The target is an ArsR family transcriptional regulator from Pseudomonas.

Target sequence: MPLDLDEIIKALSHPVRRDILHWLKDPAVEFPDQYHSTEHGVCAGQIDQRCGLSQSTVSAHLATLQRAGLVSSQKIGQWHFFQRNEATIQAFLTQMSEEL

Starting minibinder sequence: ELRKAFHELFEAMLNGKPLEEIQEKMAEALLQDRPFTEYFLQGFPPPANGNPEGGYSKEEMEEFMRRVEEILERKRRARQ

All structures and outcomes here are computed predictions, not laboratory measurements.

## Design 1: Phe10Tyr and Pro46Ala

Phe10, in the binder's first helix, sits against target Ile9, Phe92 and Met96, while binder loop residue Pro46 rests on target Ser13. With Phe10Tyr and Pro46Ala, the predicted call is far worse than the parent, here the starting design.

The binder can no longer be placed reliably. A hydroxyl may be costly to bury among nonpolar side chains, and losing proline may loosen the loop, but the two effects cannot be separated. Neither substitution is kept.

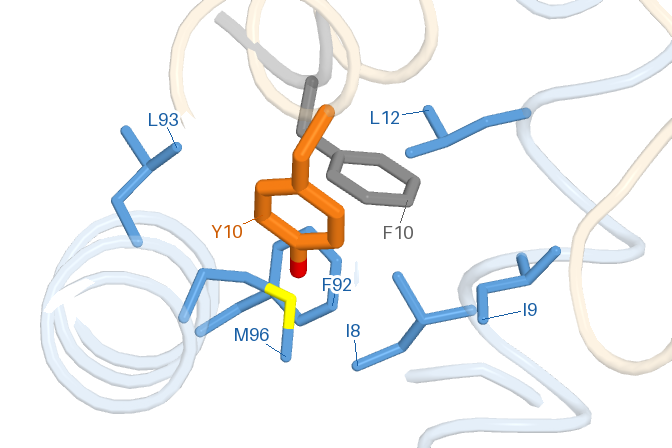
Phe10Tyr overlaid on the parent's pose, with the old side chain gray, the new one orange, and target residues including Ile9, Phe92 and Met96 blue. Throughout, dashed lines are the polar contacts of just the one model drawn; the discussion ignores those that don't recur across predictions.

## Design 2: His7Arg and Pro45Asn

His7, in binder helix 1, lies against target Leu93, and binder loop residue Pro45 only grazes target Ser13. After His7Arg and Pro45Asn, the modelled interface is plausibly more stable, and this design becomes the parent.

Binder Arg7 keeps the packing and adds hydrogen bonds to target Ser97 and the backbone of target Leu93, which binder Glu11 now also touches. Binder Asn45 finds no lasting partner, and the neighbouring Pro46 leaves target Ser13. Arginine's reach and hydrogen-bond donors seem the likelier explanation, though neither substitution is tested alone.

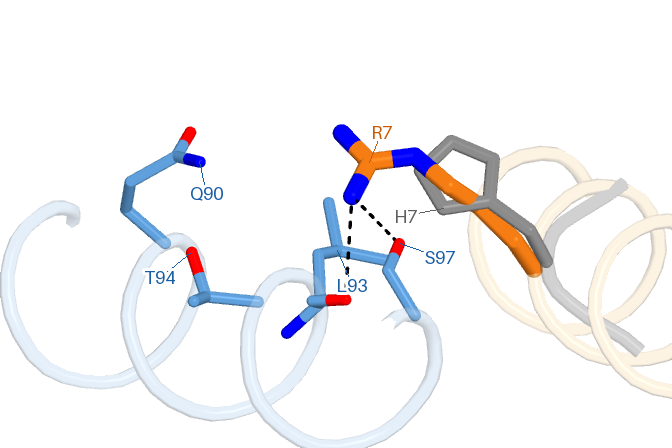
His7Arg beside target Gln90, Leu93, Thr94 and Ser97.

## Design 3: Phe40Leu and Tyr56Val

Phe40, in binder helix 3, contacts target Ile9 and Met96, and binder loop residue Tyr56 lies on target Pro15. Upon Phe40Leu and Tyr56Val, the complex is predicted to form more readily, and both are carried forward.

Binder Leu40 retains only target Ile9, binder Val56 meets target His14, and binder Leu14 gains target Leu70. Trimming two aromatic rings may let the binder settle differently, but the gain cannot be assigned to either.

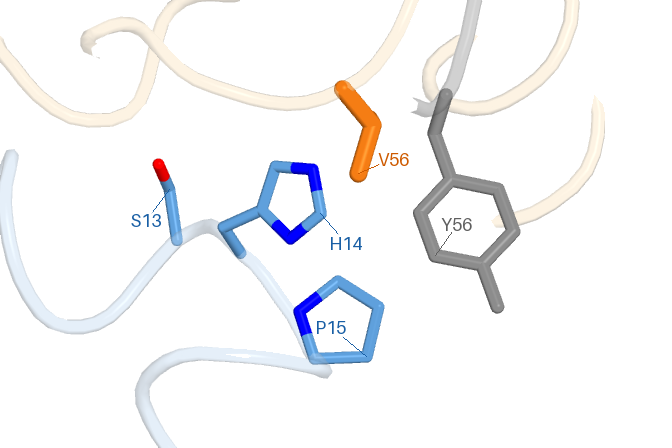
Tyr56Val near target Ser13, His14 and Pro15, with the old binder overlaid on the new pose.

## Design 4: Phe10Tyr and Phe44His

Binder Phe10 touches target Ile9, Phe92 and Met96, while Phe44, in a binder loop, covers target Ile9 and Ser13. Against the target, the form with Phe10Tyr and Phe44His is predicted to perform far worse than the parent, which stays.

No dependable binding geometry emerges. Both substitutions bring polar atoms toward target Ile9, so either could spoil a patch that otherwise sheds water easily.

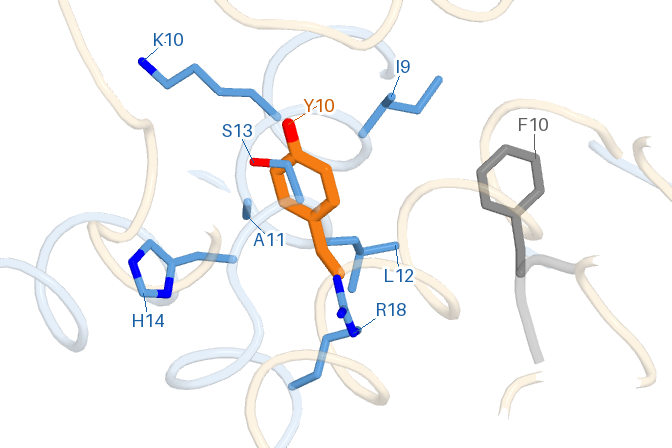
Phe10Tyr overlaid on the parent's pose, with target Ile9, Leu12 and Ser13.

## Design 5: Arg7Glu and Gly55Ser

Binder Arg7 leans on target Ser97 and hydrogen-bonds to it, while binder loop residue Gly55 brushes target Ser13, His14 and Arg17. On this prediction, Arg7Glu with Gly55Ser would make binding far weaker, and both are dropped.

The binder's placement becomes uncertain. Glutamate is shorter than arginine, opposite in charge and unable to donate the same hydrogen bonds. Serine could also crowd the loop or restrict its backbone.

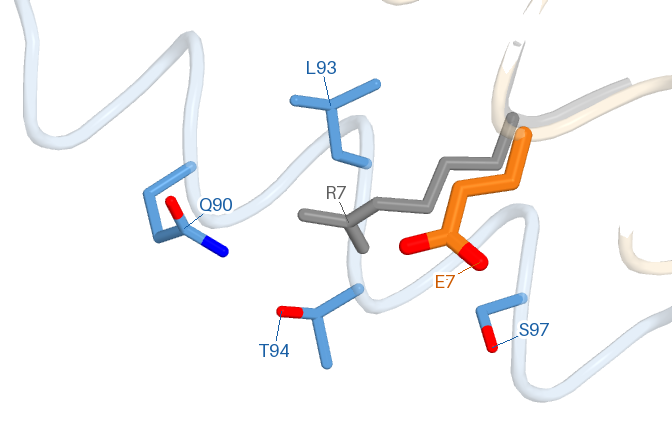
Arg7Glu beside target Gln90, Leu93, Thr94 and Ser97.

## Design 6: Glu11Asp and Phe44Tyr

Glu11, in binder helix 1, rests on target Leu93, and binder Phe44 on target Ile9 and Ser13. Predicted binding after Glu11Asp and Phe44Tyr is far weaker, so the parent stands.

There is no trustworthy complex to inspect. Aspartate has one less methylene to lay against the leucine, and tyrosine adds a hydroxyl that may not fit.

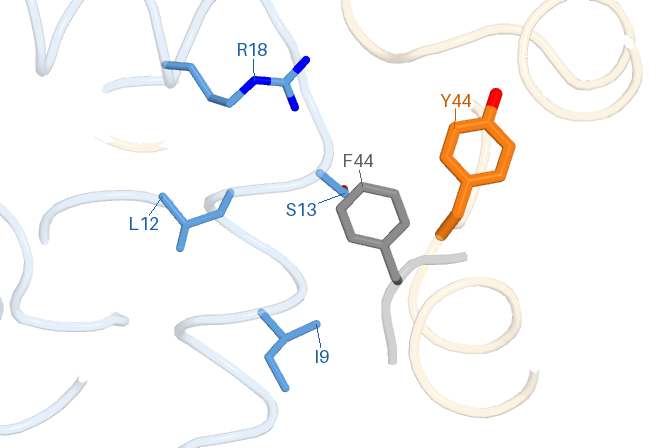
Phe44Tyr among target Ile9, Leu12, Ser13 and Arg18.

## Design 7: Phe44Trp and Pro52Gln

Both are binder loop positions: Phe44 contacts target Ile9 and Ser13, and Pro52 skims target His14, Arg17 and His61. For Phe44Trp with Pro52Gln, the computed call is far worse, and neither is retained.

The binder finds no convincing position. Tryptophan may be too bulky for this site, or the loop may need the stiffness of proline.

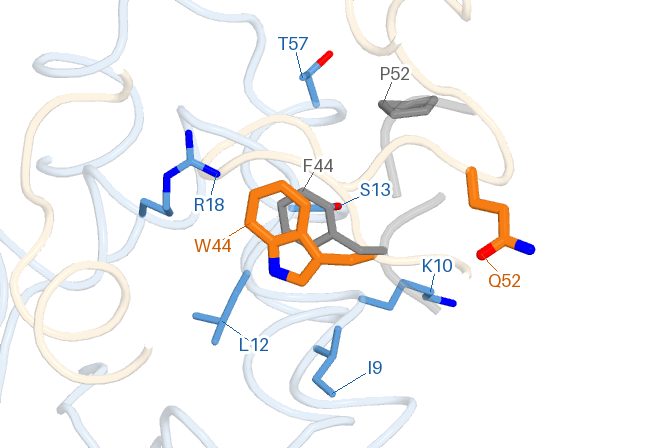
Phe44Trp and Pro52Gln overlaid on the parent's pose, with target Ile9, Ser13, Arg18 and Thr57.

## Design 8: Phe44Tyr

Here the only substitution is Phe44Tyr, at the binder ring lying on target Ile9 and Ser13. The modelled interface is plausibly far less stable, and the parent is unchanged.

One added hydroxyl is enough to lose a well-defined complex, so design 6 need not owe its result to Glu11Asp. The ring probably occupies a snug site with no room or hydrogen-bond partner for that group.

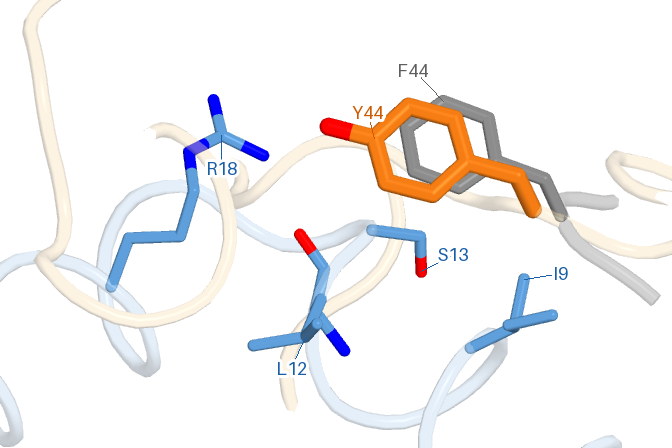
Phe44Tyr overlaid on the parent's pose, beside target Ile9, Leu12, Ser13 and Arg18.

## Design 9: Phe10Leu and Leu14Val

Binder Phe10 meets target Ile9, Phe92 and Met96. One turn along, Leu14 nestles among target Leu12, Leu70, Ile89, Phe92 and Leu93, its backbone hydrogen-bonded to target Arg84. The form with Phe10Leu and Leu14Val is predicted to perform about on a par with the parent, which is kept.

Binder Leu10 loses target Ile9, and binder Val14 loses target Leu70 and Leu93 but keeps the backbone bond. Binder Met13 and Leu40 also release target Arg18 and Ile9, respectively. In exchange, binder Arg3 hydrogen-bonds to the backbone of target Ser97, binder Asn15 bonds to target Arg84, and binder Phe6 reaches target Met96. Smaller nonpolar residues seem tolerable here, perhaps because their neighbours compensate.

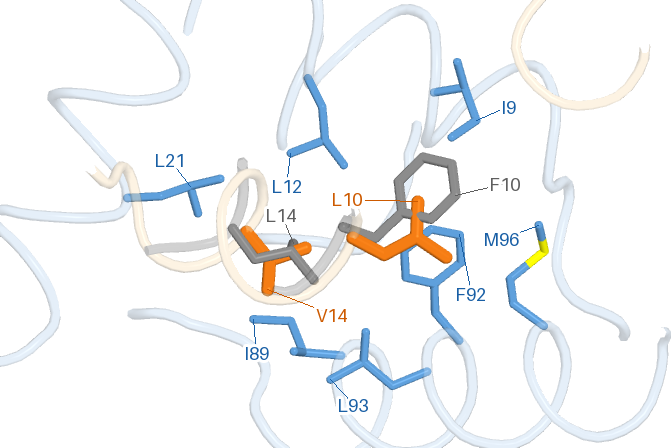
Leu14Val and Phe10Leu facing target Ile9, Leu12, Ile89, Phe92, Leu93 and Met96.

## Design 10: Glu11Asp and Asn15Ala

Binder Glu11 touches target Leu93. Further along the same helix, Asn15 lies against target Lys25 and hydrogen-bonds to it, while its backbone bonds to target His22. Upon Glu11Asp and Asn15Ala, the complex is expected to form far less readily, and both are discarded.

The arrangement is too uncertain to read contacts from. Alanine cannot make the side-chain bond to the lysine, which is a plausible cause, though the shorter acid may contribute.

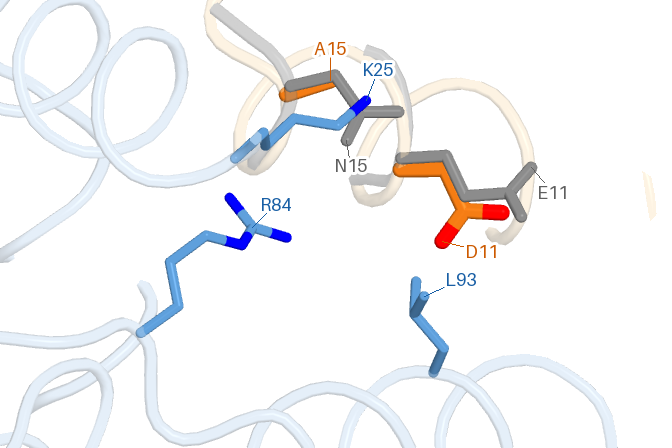
Asn15Ala and Glu11Asp overlaid on the parent's pose, with target Lys25, Arg84 and Leu93.

## Design 11: Phe6Asn

Phe6, in binder helix 1, rests on Leu100, the last residue of the target sequence. On this prediction, Phe6Asn would make binding stronger, and it joins the parent.

Binder Asn6 makes no persistent contact, and binder Leu40 loses its packing against target Ile9, so the contacts do not explain the gain. A small polar residue may simply suit this edge position better.

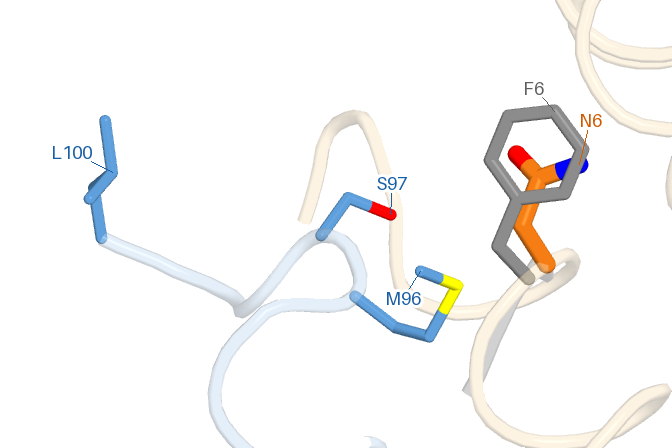
Phe6Asn near target Met96, Ser97 and Leu100.

## Design 12: Leu2Ala, Leu41Tyr and Phe44Met

Binder Leu2 in helix 1 grazes target Ser97, binder Leu41 in helix 3 grazes target Ile9, and binder Phe44 sits on target Ile9 and Ser13. Computed binding after Leu2Ala, Leu41Tyr and Phe44Met is far weaker, and none is kept.

Binder Met44 retains both partners, Tyr41 remains marginal and Ala2 has no stable contact, while binder Arg3 comes off target Ser97. These modest shifts hardly explain so large a drop. A flexible methionine may be a poor replacement for a flat ring, but the other substitutions could matter too.

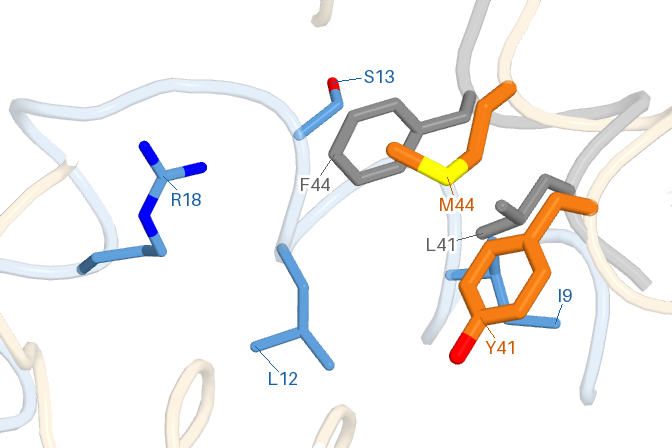
Phe44Met and Leu41Tyr with target Ile9, Leu12, Ser13 and Arg18.

## Design 13: Phe36Leu and Val56Tyr

In this parent, Phe36 in binder helix 3 has no lasting target contact, and binder Val56 touches target His14. With Phe36Leu and Val56Tyr, the predicted call is worse, so the parent remains.

The restored tyrosine lies on target Pro15 instead of His14. Giving up the histidine may be a poor trade, or the smaller residue at position 36 may alter the binder's own packing.

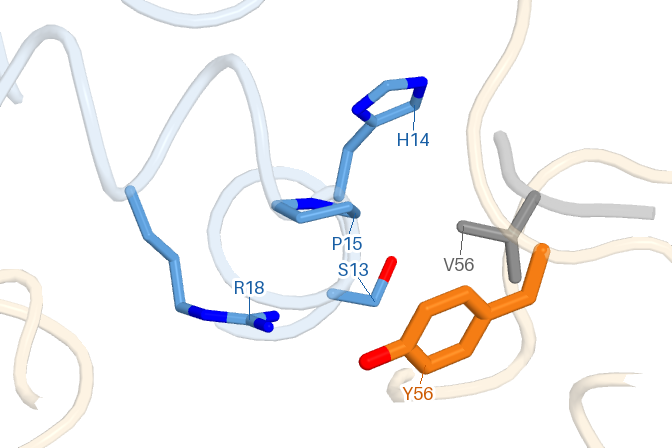
Val56Tyr beside target Ser13, His14, Pro15 and Arg18.

## Design 14: Arg3Met

Arg3, near the start of binder helix 1, contacts target Ser97. After Arg3Met, the modelled interface is plausibly less stable, and arginine stays.

Yet methionine touches target Met96, Ser97 and Leu100. Binder Arg7 also gains a hydrogen bond to the backbone of target Leu93, the backbone of binder Phe44 bonds to target Ser13, and binder Val56 reaches target Pro15. These added contacts do not account for the loss. Arginine's charge may be useful near the target's acidic Glu98 and Glu99.

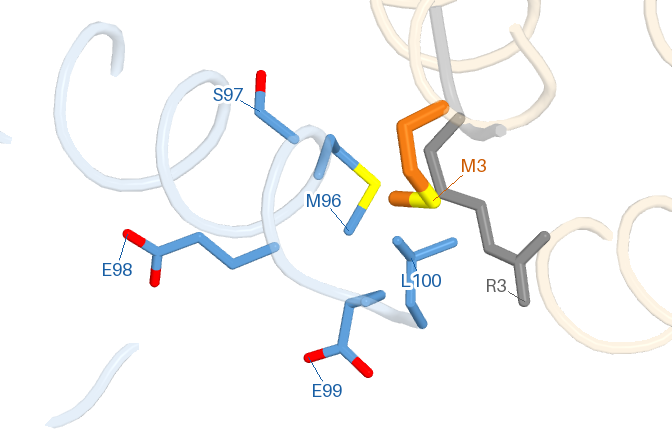
Arg3Met alongside target Met96, Ser97, Glu98, Glu99 and Leu100.

## Design 15: Arg3Leu, Asn15Leu and Leu40Val

Binder Arg3 touches target Ser97, binder Asn15 bonds to target Lys25 and, through its backbone, target His22, and binder Leu40 just reaches target Ile9. Upon Arg3Leu, Asn15Leu and Leu40Val, the complex is predicted to form far less readily, and all three are dropped.

No reliable placement remains. Losing polar groups at both ends of helix 1 would fit designs 10 and 14, although the valine cannot be excluded as a cause.

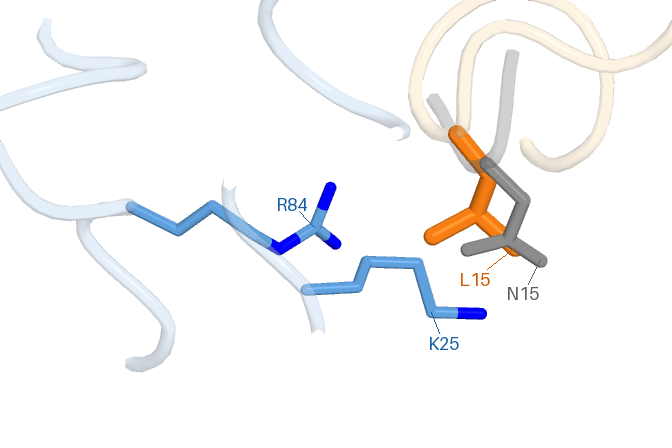
Asn15Leu overlaid on the parent's pose, near target Lys25 and Arg84.

## Design 16: Phe36Leu, Val56Tyr and Met61His

Binder Val56 contacts target His14, whereas neither binder Phe36 nor Met61, in helix 4, steadily engages the target. The form with Phe36Leu, Val56Tyr and Met61His is predicted to perform better than the parent and replaces it.

Binder Tyr56 now spans target His14 and Pro15, and the backbone of binder Gly54 hydrogen-bonds to that histidine. Binder Arg3 gains target Leu100, which binder Leu36 lightly brushes. Only Met61His distinguishes this from design 13, so it makes the difference in this background despite having no steady target contact. It presumably acts indirectly, perhaps by repositioning the loop.

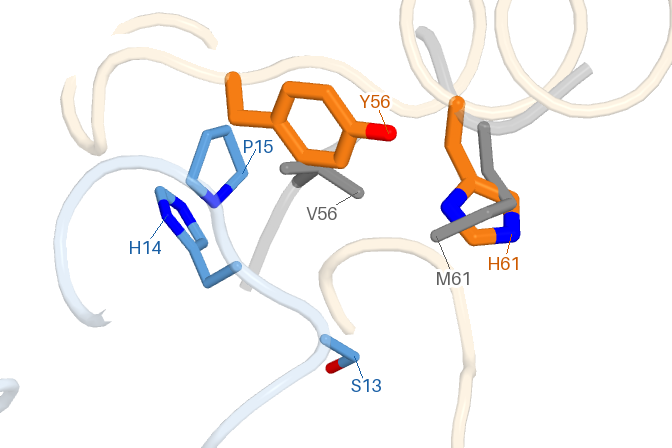
Val56Tyr and Met61His with target Ser13, His14 and Pro15, the old binder overlaid on the new pose.

## Design 17: Met13Arg

Met13, in binder helix 1, lies against target Leu12 and Arg18. On this prediction, Met13Arg would make binding far weaker, and it is not kept.

The complex becomes poorly defined. The likely difficulty is a positive charge placed against a leucine and beside another arginine, where neutral methionine can pack without repulsion.

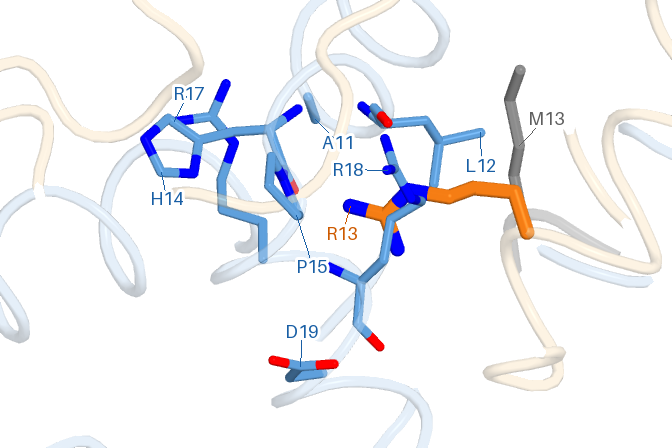
Met13Arg overlaid on the parent's pose, near target Leu12, Pro15, Arg17 and Arg18.

## What this target wants from a binder

Design 16 is the best overall and is predicted to be far better than the start. It carries Phe6Asn, His7Arg, Phe36Leu, Phe40Leu, Pro45Asn and Met61His, with position 56 back to tyrosine.

Final sequence: ELRKANRELFEAMLNGKPLEEIQEKMAEALLQDRPLTEYLLQGFNPPANGNPEGGYSKEEHEEFMRRVEEILERKRRARQ

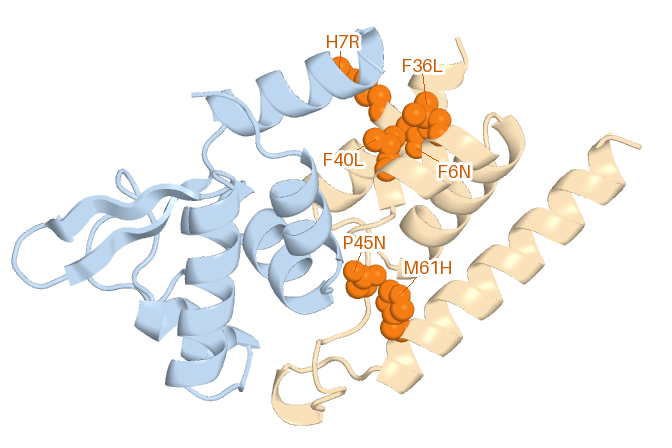
The final complex, with the target pale blue, the binder pale orange, and side chains that differ from the start as orange spheres.

The predictions favor a nonpolar centre on binder helix 1, where Phe10, Met13 and Leu14 cover target Ile9, Leu12, Leu70, Ile89, Phe92, Leu93 and Met96. Leucine at 10 and valine at 14 are tolerated together. Binder Ile22 adds packing against target Arg18, and binder Leu40 against target Met96 and Leu100.

Around that centre they favor polar side chains: binder Arg3 and Arg7 near target Ser97, binder Glu11 against target Leu93, and binder Asn15 bonded to target Lys25. Asparagine does better than phenylalanine at binder position 6. In the binder's loop they favor Phe44 against target Ser13, and Tyr56 across target His14 and Pro15 when binder His61 accompanies it.

The clearest things to avoid, each tested alone, are arginine at binder position 13, tyrosine at 44 and, less severely, methionine at 3. Tyrosine at 10, glutamate at 7, aspartate at 11, alanine or leucine at 15, and the other replacements tried at 44 appear only in combinations predicted to be far worse, so their individual costs remain uncertain.